Antibody Fv design against a bacterial nucleotidyltransferase domain

An isoleucine on a target helix was the most distinctive residue of this site, with side chains from both antibody chains gathered around it in the starting model. The target was a bacterial polymerase beta nucleotidyltransferase domain-containing protein. Every structure and binding outcome here came from computation, and none was measured.

Target sequence: MLDIENYQRKIISICQKYRVKSLSIFGSALTEHFNESSDVDFLIELEGAVDGIKRYMNVKFELEELFSRPVDLVMPKSLKNSRIKEYIFSNIKTVYAS

Starting Fv: VH: QVQLVQSGAEVKKPGSSVKVSCKASGGSLYVYFISWVRQAPGQGLEWMGWIFTDFDETNYAQKFQGRVIITADESSNTAYMELNSLKSEDTAVYYCAKNMIDLSPRSSKPSDKSFDIWGQGTMVTVSS VL: DIVLTQTPLSLPVSLGDQASISCRSSQSLLGKYEWLGRHWYLQKPGQSPKLLIYKVSNRASGVPDRFSGSGSGTDFTLKISRVEAEDLGVYFCSQLNDDFRFTFGAGTKLELK

The two are predicted to dock like this:
Amino acid sequence: MLDIENYQRKIISICQKYRVKSLSIFGSALTEHFNESSDVDFLIELEGAVDGIKRYMNVKFELEELFSRPVDLVMPKSLKNSRIKEYIFSNIKTVYAS
Amino acid sequence: QVQLVQSGAEVKKPGSSVKVSCKASGGSLYVYFISWVRQAPGQGLEWMGWIFTDFDETNYAQKFQGRVIITADESSNTAYMELNSLKSEDTAVYYCAKNMIDLSPRSSKPSDKSFDIWGQGTMVTVSS
Amino acid sequence: DIVLTQTPLSLPVSLGDQASISCRSSQSLLGKYEWLGRHWYLQKPGQSPKLLIYKVSNRASGVPDRFSGSGSGTDFTLKISRVEAEDLGVYFCSQLNDDFRFTFGAGTKLELK
């Protein structure tokens, strides 16, 4: 399980910088199966639409630098499959909200 | 499984406009990007712009800035490219393409791995 | 915008030959996002372009392993270890700049001698 509290100040800084509305962690990072080869998965909502792609990619890259591993950012509108959606929301923790 | 189907060929006069449609069908999609690319007869590929449908965010090649408008309608799952003030040099096949930038989640489920999907192309002829 | 210089523009081959096609970006410094759009496409007459290689070196689904991509700095390369008849056509490279705008190379026609 990832110790997300060690990263909290930097997560807040990144989210404020790029005007993130909410950021929530899910997947293996919240389980005992999390290890050195595991990715970190987030559900992200951005505030507003201006420069959305650039903000999305910068958040992804800065989180990847922070965790020294691949980071996947999932946006709620991209969740069309009900099974994937149910999986994500069954074990999710909000780490930033504006 | 996903297909992009474009509107039919058009013949236009100089100074007019054309609006090409691109309808996505089949499968579950991440609708991140729809790009428009054109190809004049015997020439290479020329990127015109994209729309990221979640934000209605657009980005246009500098050459087309001010003449091209790319839009999308989520309810009909259709993207549009409108090119204004047509010239004979705009005679080309116009393609739409999905996921020219792979933003799909790396650790997500494998069915959503990004593949480059192109429409069949729409010939636009601008007669002098 | 970035200019991609693709070489050669025409590449006559015999079947079974190794072929190499390169692209050079006019941008002298790598941005954060350039590699995301460094792709290779094959277009056969009357067809839409087909993705072969994405993100410099990843083969698209169904692309044979005789196709490989590599690159560093401003240059990236497509290689075909043994050209087959189905590989003939025009190859295009692409690149993404930091503002997420694409550019295509001019194309390389791979054709029989």

Numbering runs sequentially along each chain, without an antibody numbering scheme. The isoleucine was target I53, surrounded by heavy-chain F33, W50, F52 and E57 and light-chain F100. A script chose the replacements, and each variant was compared with the reference, the best design so far.

Variant 1 combined heavy-chain P to Y at position 105 with light-chain K to S at position 32 and Y to F at position 33. We predicted about the same binding. Heavy-chain Y105, in CDR-H3, still lay against target D72. The CDR-L1 residues lost their hydrogen bonds to target N58 but kept contact with M57 and F61. Those bonds may have mattered little, or a new salt bridge from heavy-chain E74 to target K80 may have compensated.

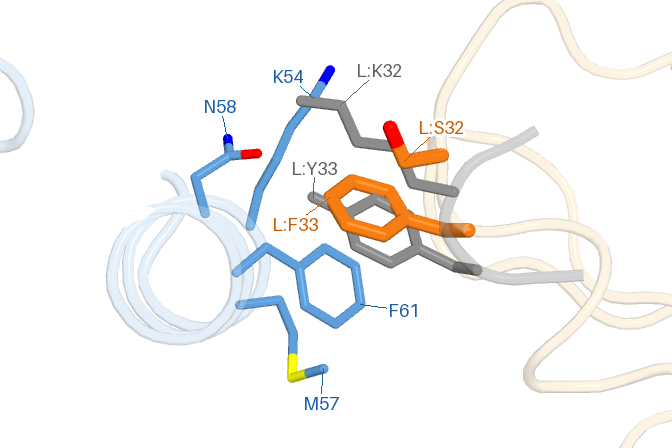
Light-chain Y to F at position 33 and K to S at position 32, with old side chains in gray, new ones in orange, and target K54, M57, N58 and F61 in blue. The close-ups each come from a single predicted structure, whose polar contacts are dashed; only those that persist from model to model count as bonds in the text.

Variant 2 made heavy-chain Y to T at position 32 and K to S at position 109, plus light-chain F to R at position 100. Our calculations indicated that these disfavored complex formation, and no reliable pose emerged. Only light-chain F100, in CDR-L3, had held steady contacts, with target I53, K54 and M57. A positive charge on that largely nonpolar patch, beside a lysine, was a plausible but untested cause.

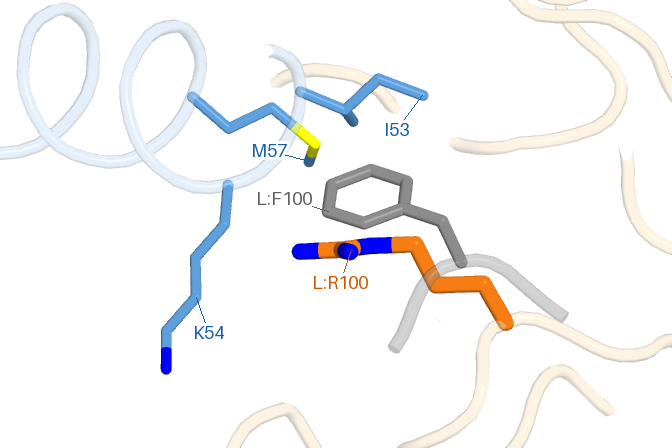
Light-chain F to R at position 100, with target I53, K54 and M57.

Variant 3 carried heavy-chain S to N at position 28, L to I at position 29 and K to R at position 109. Against the reference, predicted binding was a tie. Heavy-chain S28 had only grazed target K80, and the other positions had no steady contact before or after.

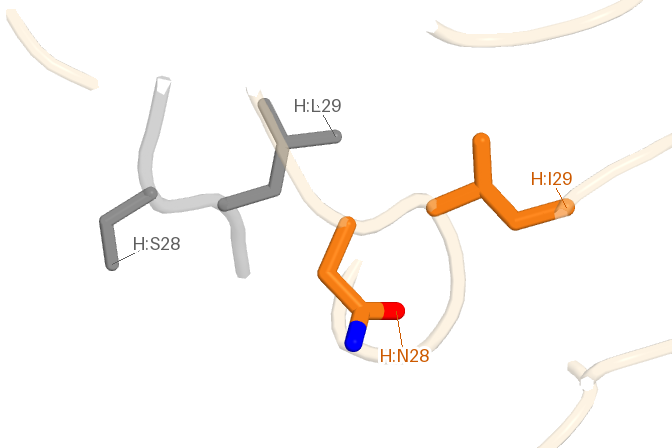
Heavy-chain S to N at position 28 and L to I at position 29, with the old binder laid onto the new pose and no target residue close enough to draw.

Variant 4, light-chain Y to W at position 33, was expected to leave binding essentially unchanged. The larger ring rested on target M57 and N58, giving up F61 and the hydrogen bond to N58. Heavy-chain P105 also left target D72.

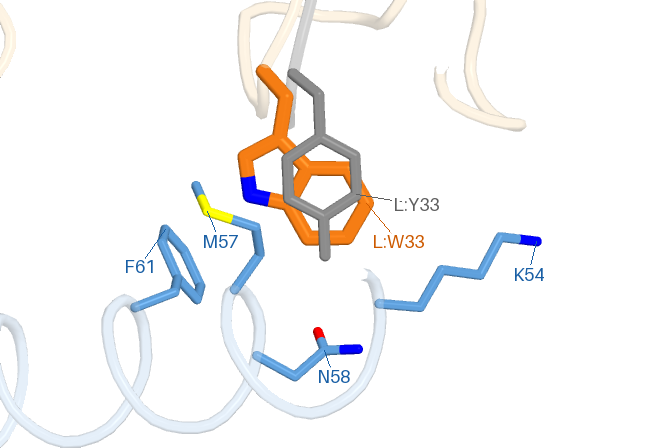
Light-chain Y to W at position 33, with target K54, M57, N58 and F61.

Variant 5, heavy-chain Y to S at position 30, was calculated to be neutral toward complex formation. This CDR-H1 tyrosine had leaned on target S78, whereas serine only brushed K80, so the ring apparently contributed little.

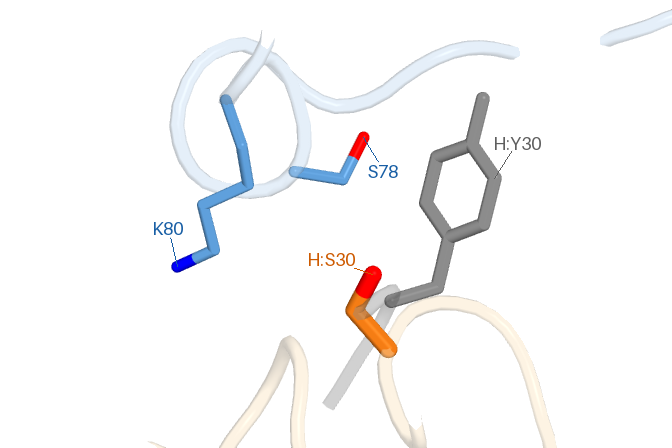
Heavy-chain Y to S at position 30, with target S78 and K80.

Variant 6 was heavy-chain F to K at position 52, in CDR-H2. The advantage in predicted binding went to the variant, which became the reference. Lysine kept the contact with target I53, as its long aliphatic stem allows, but lost M75. Heavy-chain D54 gained a hydrogen bond to target S78, heavy-chain E74 a salt bridge to K80, and light-chain D98 a backbone hydrogen bond with K54. Packing of heavy-chain D54 on target K77 and of F55 on target L46 disappeared. The benefit probably came from the neighbors settling differently.

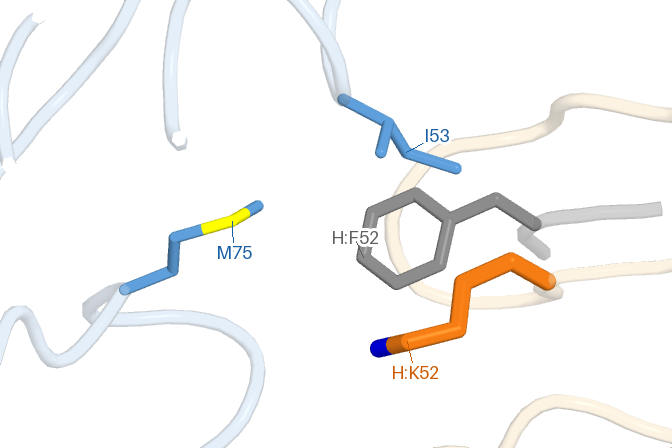
Heavy-chain F to K at position 52, with target I53 and M75.

Variant 7 made light-chain F to I at position 100, and our prediction was that binding stayed about level. Isoleucine still covered target I53, although both it and light-chain D98 lost contact with target K54. An aromatic ring therefore seemed unnecessary here.

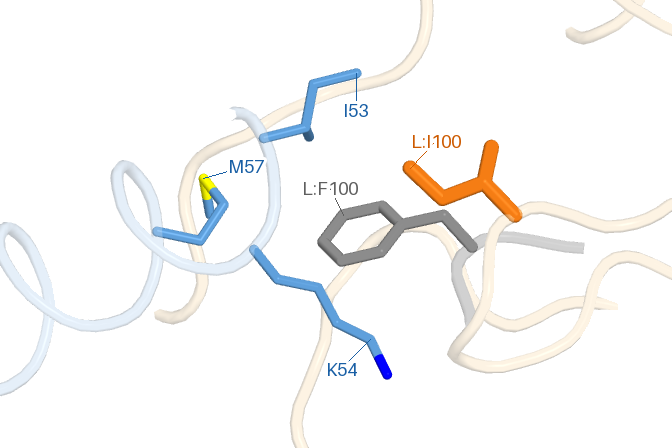
Light-chain F to I at position 100, with target I53, K54 and M57.

Variant 8 paired heavy-chain S to D at position 104 with light-chain F to N at position 100. The calculations indicated that the pair strongly disfavored complex formation, with no dependable pose. Heavy-chain S104 had scarcely reached target K60, while light-chain F100 had covered I53 and K54. A polar amide may have suited that surface poorly, though the aspartate could also have contributed.

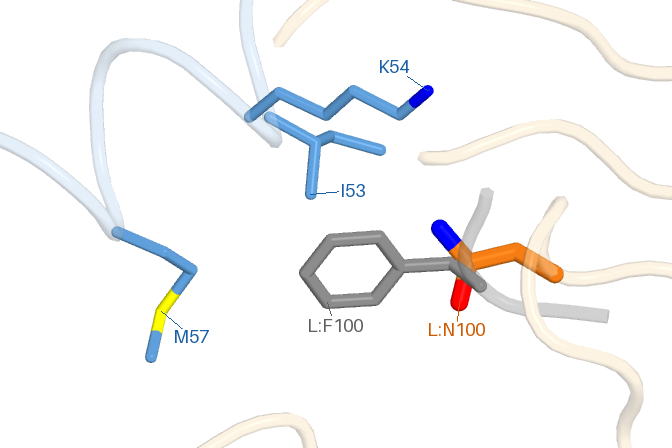
Light-chain F to N at position 100, with target I53, K54 and M57.

Variant 9 combined heavy-chain E to W at position 57 with light-chain K to N at position 32 and F to V at position 100. Predicted binding favored the reference. Heavy-chain E57 had hydrogen-bonded to the backbone of target G52 and I53. Tryptophan replaced those bonds with packing across L46, G52, I53, Y56 and M75, and the pose shifted. Heavy-chain W50 left target I53, and heavy-chain D54 lost its bonds to K77 and S78. Light-chain N32 made no steady contact, while V100 stayed on the nonpolar patch. The added bulk may have displaced useful polar contacts, but no replacement was isolated.

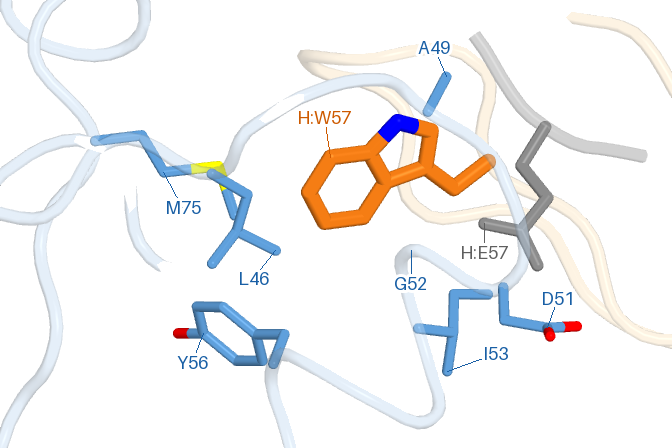
Heavy-chain E to W at position 57, with target residues including L46, G52, I53, Y56 and M75.

Variant 10, heavy-chain F to Y at position 55, was predicted to weaken binding. Phenylalanine had nestled among target G52, I53, Y56 and M75, whereas tyrosine lay against M75 and K77. The bond from heavy-chain D54 to target S78 vanished, as did some CDR-L1 packing. The pocket seemingly had no place for a hydroxyl.

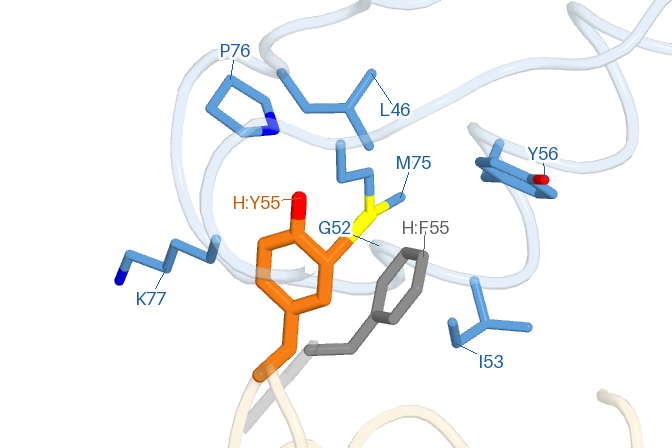
Heavy-chain F to Y at position 55, with target residues including G52, I53, Y56, M75 and K77.

Variant 11 made light-chain Y to L at position 33 and L to Y at position 36. Together they were computed to be neutral toward complex formation. Leucine kept only target F61, but the new tyrosine reached M57 and F61, where the old leucine had just skimmed M57. One ring may have stood in for the other.

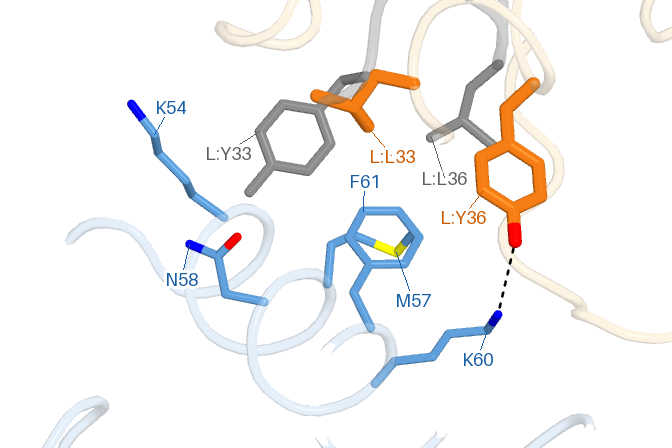
Light-chain Y to L at position 33 and L to Y at position 36, with target residues including M57, N58 and F61.

Variant 12 combined heavy-chain K to Y at position 109 and K to E at position 113 with light-chain Y to F at position 33. The variant had the advantage in predicted binding and became the reference. Heavy-chain Y109 made slight contact with target V74, and E113 made no steady contact. Light-chain F33 kept target M57 and F61 but lost K54 and the bond to N58. These contacts did not explain the gain, though reducing the positive charge of CDR-H3 near a lysine-bearing surface might have helped.

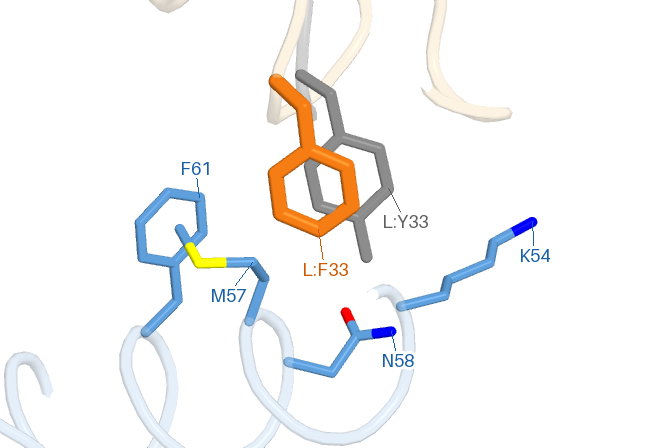
Light-chain Y to F at position 33, with target K54, M57, N58 and F61.

Variant 13 paired heavy-chain F to I at position 55 with S to P at position 104. We expected much weaker binding. Isoleucine stayed in the pocket but missed target Y56, and heavy-chain D54 lost its bonds to K77 and S78. Heavy-chain L103 also left target I53. Proline met target M57 and K60, and heavy-chain Y30 and D56 gained polar contacts with K77, apparently without making up the loss. A poorly filled pocket, a constrained CDR-H3, or both could have been responsible.

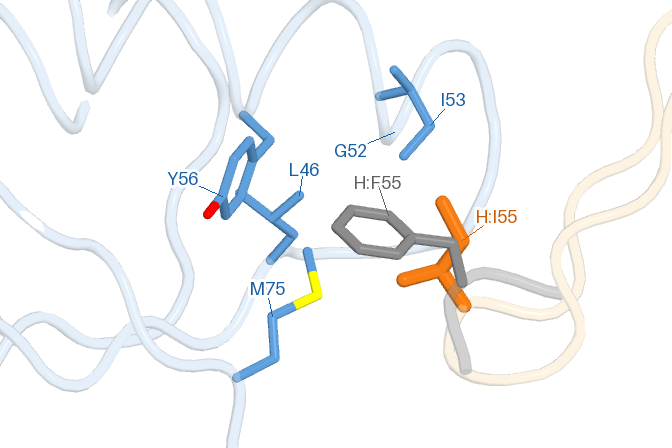
Heavy-chain F to I at position 55, with target L46, G52, I53, Y56 and M75.

Variant 14 made heavy-chain L to I at position 103 and S to G at position 111. Our calculations indicated that the pair favored complex formation, and it became the reference. Isoleucine touched target I53, Y56 and M57 as leucine had, and position 111 stayed clear of the target. Between them, heavy-chain P105 settled onto target D72 and V74, and R106 gained a backbone hydrogen bond with D72. Branching at one position or flexibility at the other may have helped CDR-H3 meet the target strand.

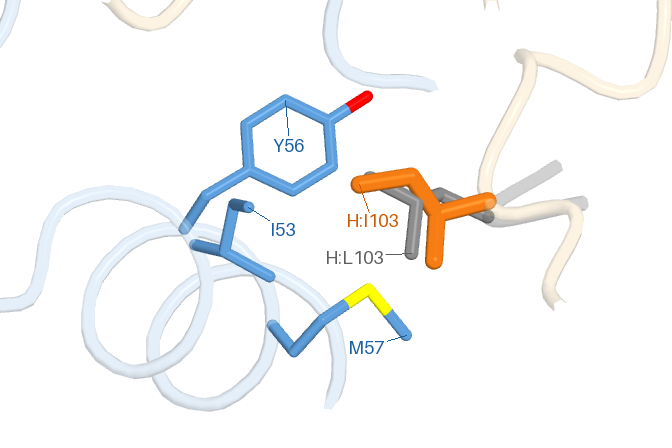
Heavy-chain L to I at position 103, with target I53, Y56 and M57.

Variant 15 combined heavy-chain S to D at position 28 and P to F at position 105 with light-chain L to N at position 36. Predicted binding favored the reference by a wide margin, despite a salt bridge from heavy-chain D28 to target K80. Heavy-chain F105 reached target F26 and V74 but left D72, while R106 lost target P70 and S107 lost its backbone bond with D72. Light-chain N36 gave up leucine's faint contact with target M57.

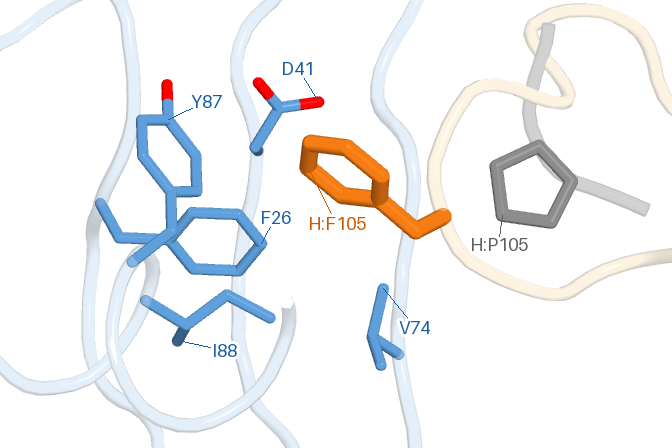
Heavy-chain P to F at position 105, with the old binder laid onto the new pose and target F26, D41, V74, Y87 and I88.

Variant 16 made only heavy-chain S to D at position 28 and P to F at position 105, and was predicted to weaken binding. Heavy-chain D28 merely grazed target K80, and F105 held only V74. Heavy-chain R106 again lost target P70, and D54 lost its bond with K77. Proline may have suited the newly seated loop, although tyrosine had been tolerated in variant 1. The milder setback suggested that the light-chain asparagine had added to the loss in variant 15.

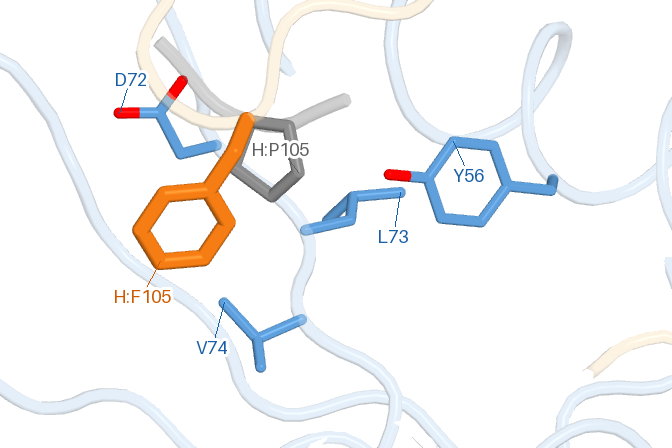
Heavy-chain P to F at position 105, with target Y56, D72, L73 and V74.

Variant 14 was the best overall, with a confidently modelled interface and far better predicted binding than the start. It carried heavy-chain K52, I103, Y109, G111 and E113, and light-chain F33.

Final Fv: VH: QVQLVQSGAEVKKPGSSVKVSCKASGGSLYVYFISWVRQAPGQGLEWMGWIKTDFDETNYAQKFQGRVIITADESSNTAYMELNSLKSEDTAVYYCAKNMIDISPRSSYPGDESFDIWGQGTMVTVSS VL: DIVLTQTPLSLPVSLGDQASISCRSSQSLLGKFEWLGRHWYLQKPGQSPKLLIYKVSNRASGVPDRFSGSGSGTDFTLKISRVEAEDLGVYFCSQLNDDFRFTFGAGTKLELK

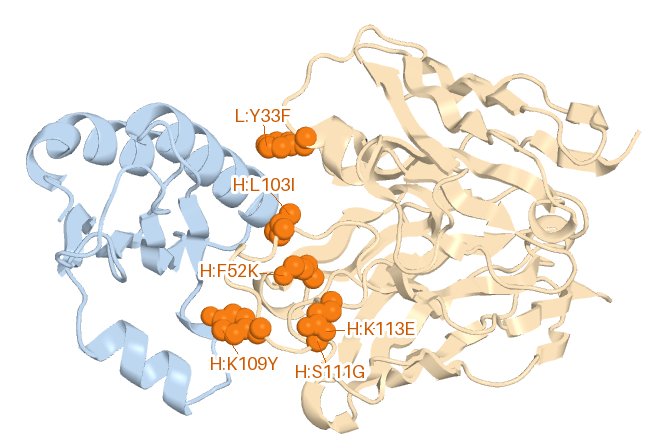
The whole final complex, with the target in pale blue, the binder in pale orange and side chains that differ from the start as orange spheres.

The predictions favored nonpolar cover over target I53, Y56, M57 and M75. That meant phenylalanine at heavy-chain position 55, an aliphatic residue at heavy-chain 103, and phenylalanine or isoleucine at light-chain 100, with lysine preferred to phenylalanine at heavy-chain 52. Around this core, they favored keeping heavy-chain E57 on the backbone of target G52 and I53, heavy-chain D54 on K77 and S78, and heavy-chain P105 to S107 along the strand at D72. Heavy-chain position 30 and light-chain position 33 were permissive. The clearest thing to avoid was a hydroxyl on the ring at heavy-chain 55. On the weaker evidence of combined replacements, the predictions also disfavored polar residues at light-chain 100 and 36, aspartate or proline at heavy-chain 104, isoleucine at heavy-chain 55, tryptophan at heavy-chain 57 and phenylalanine at heavy-chain 105.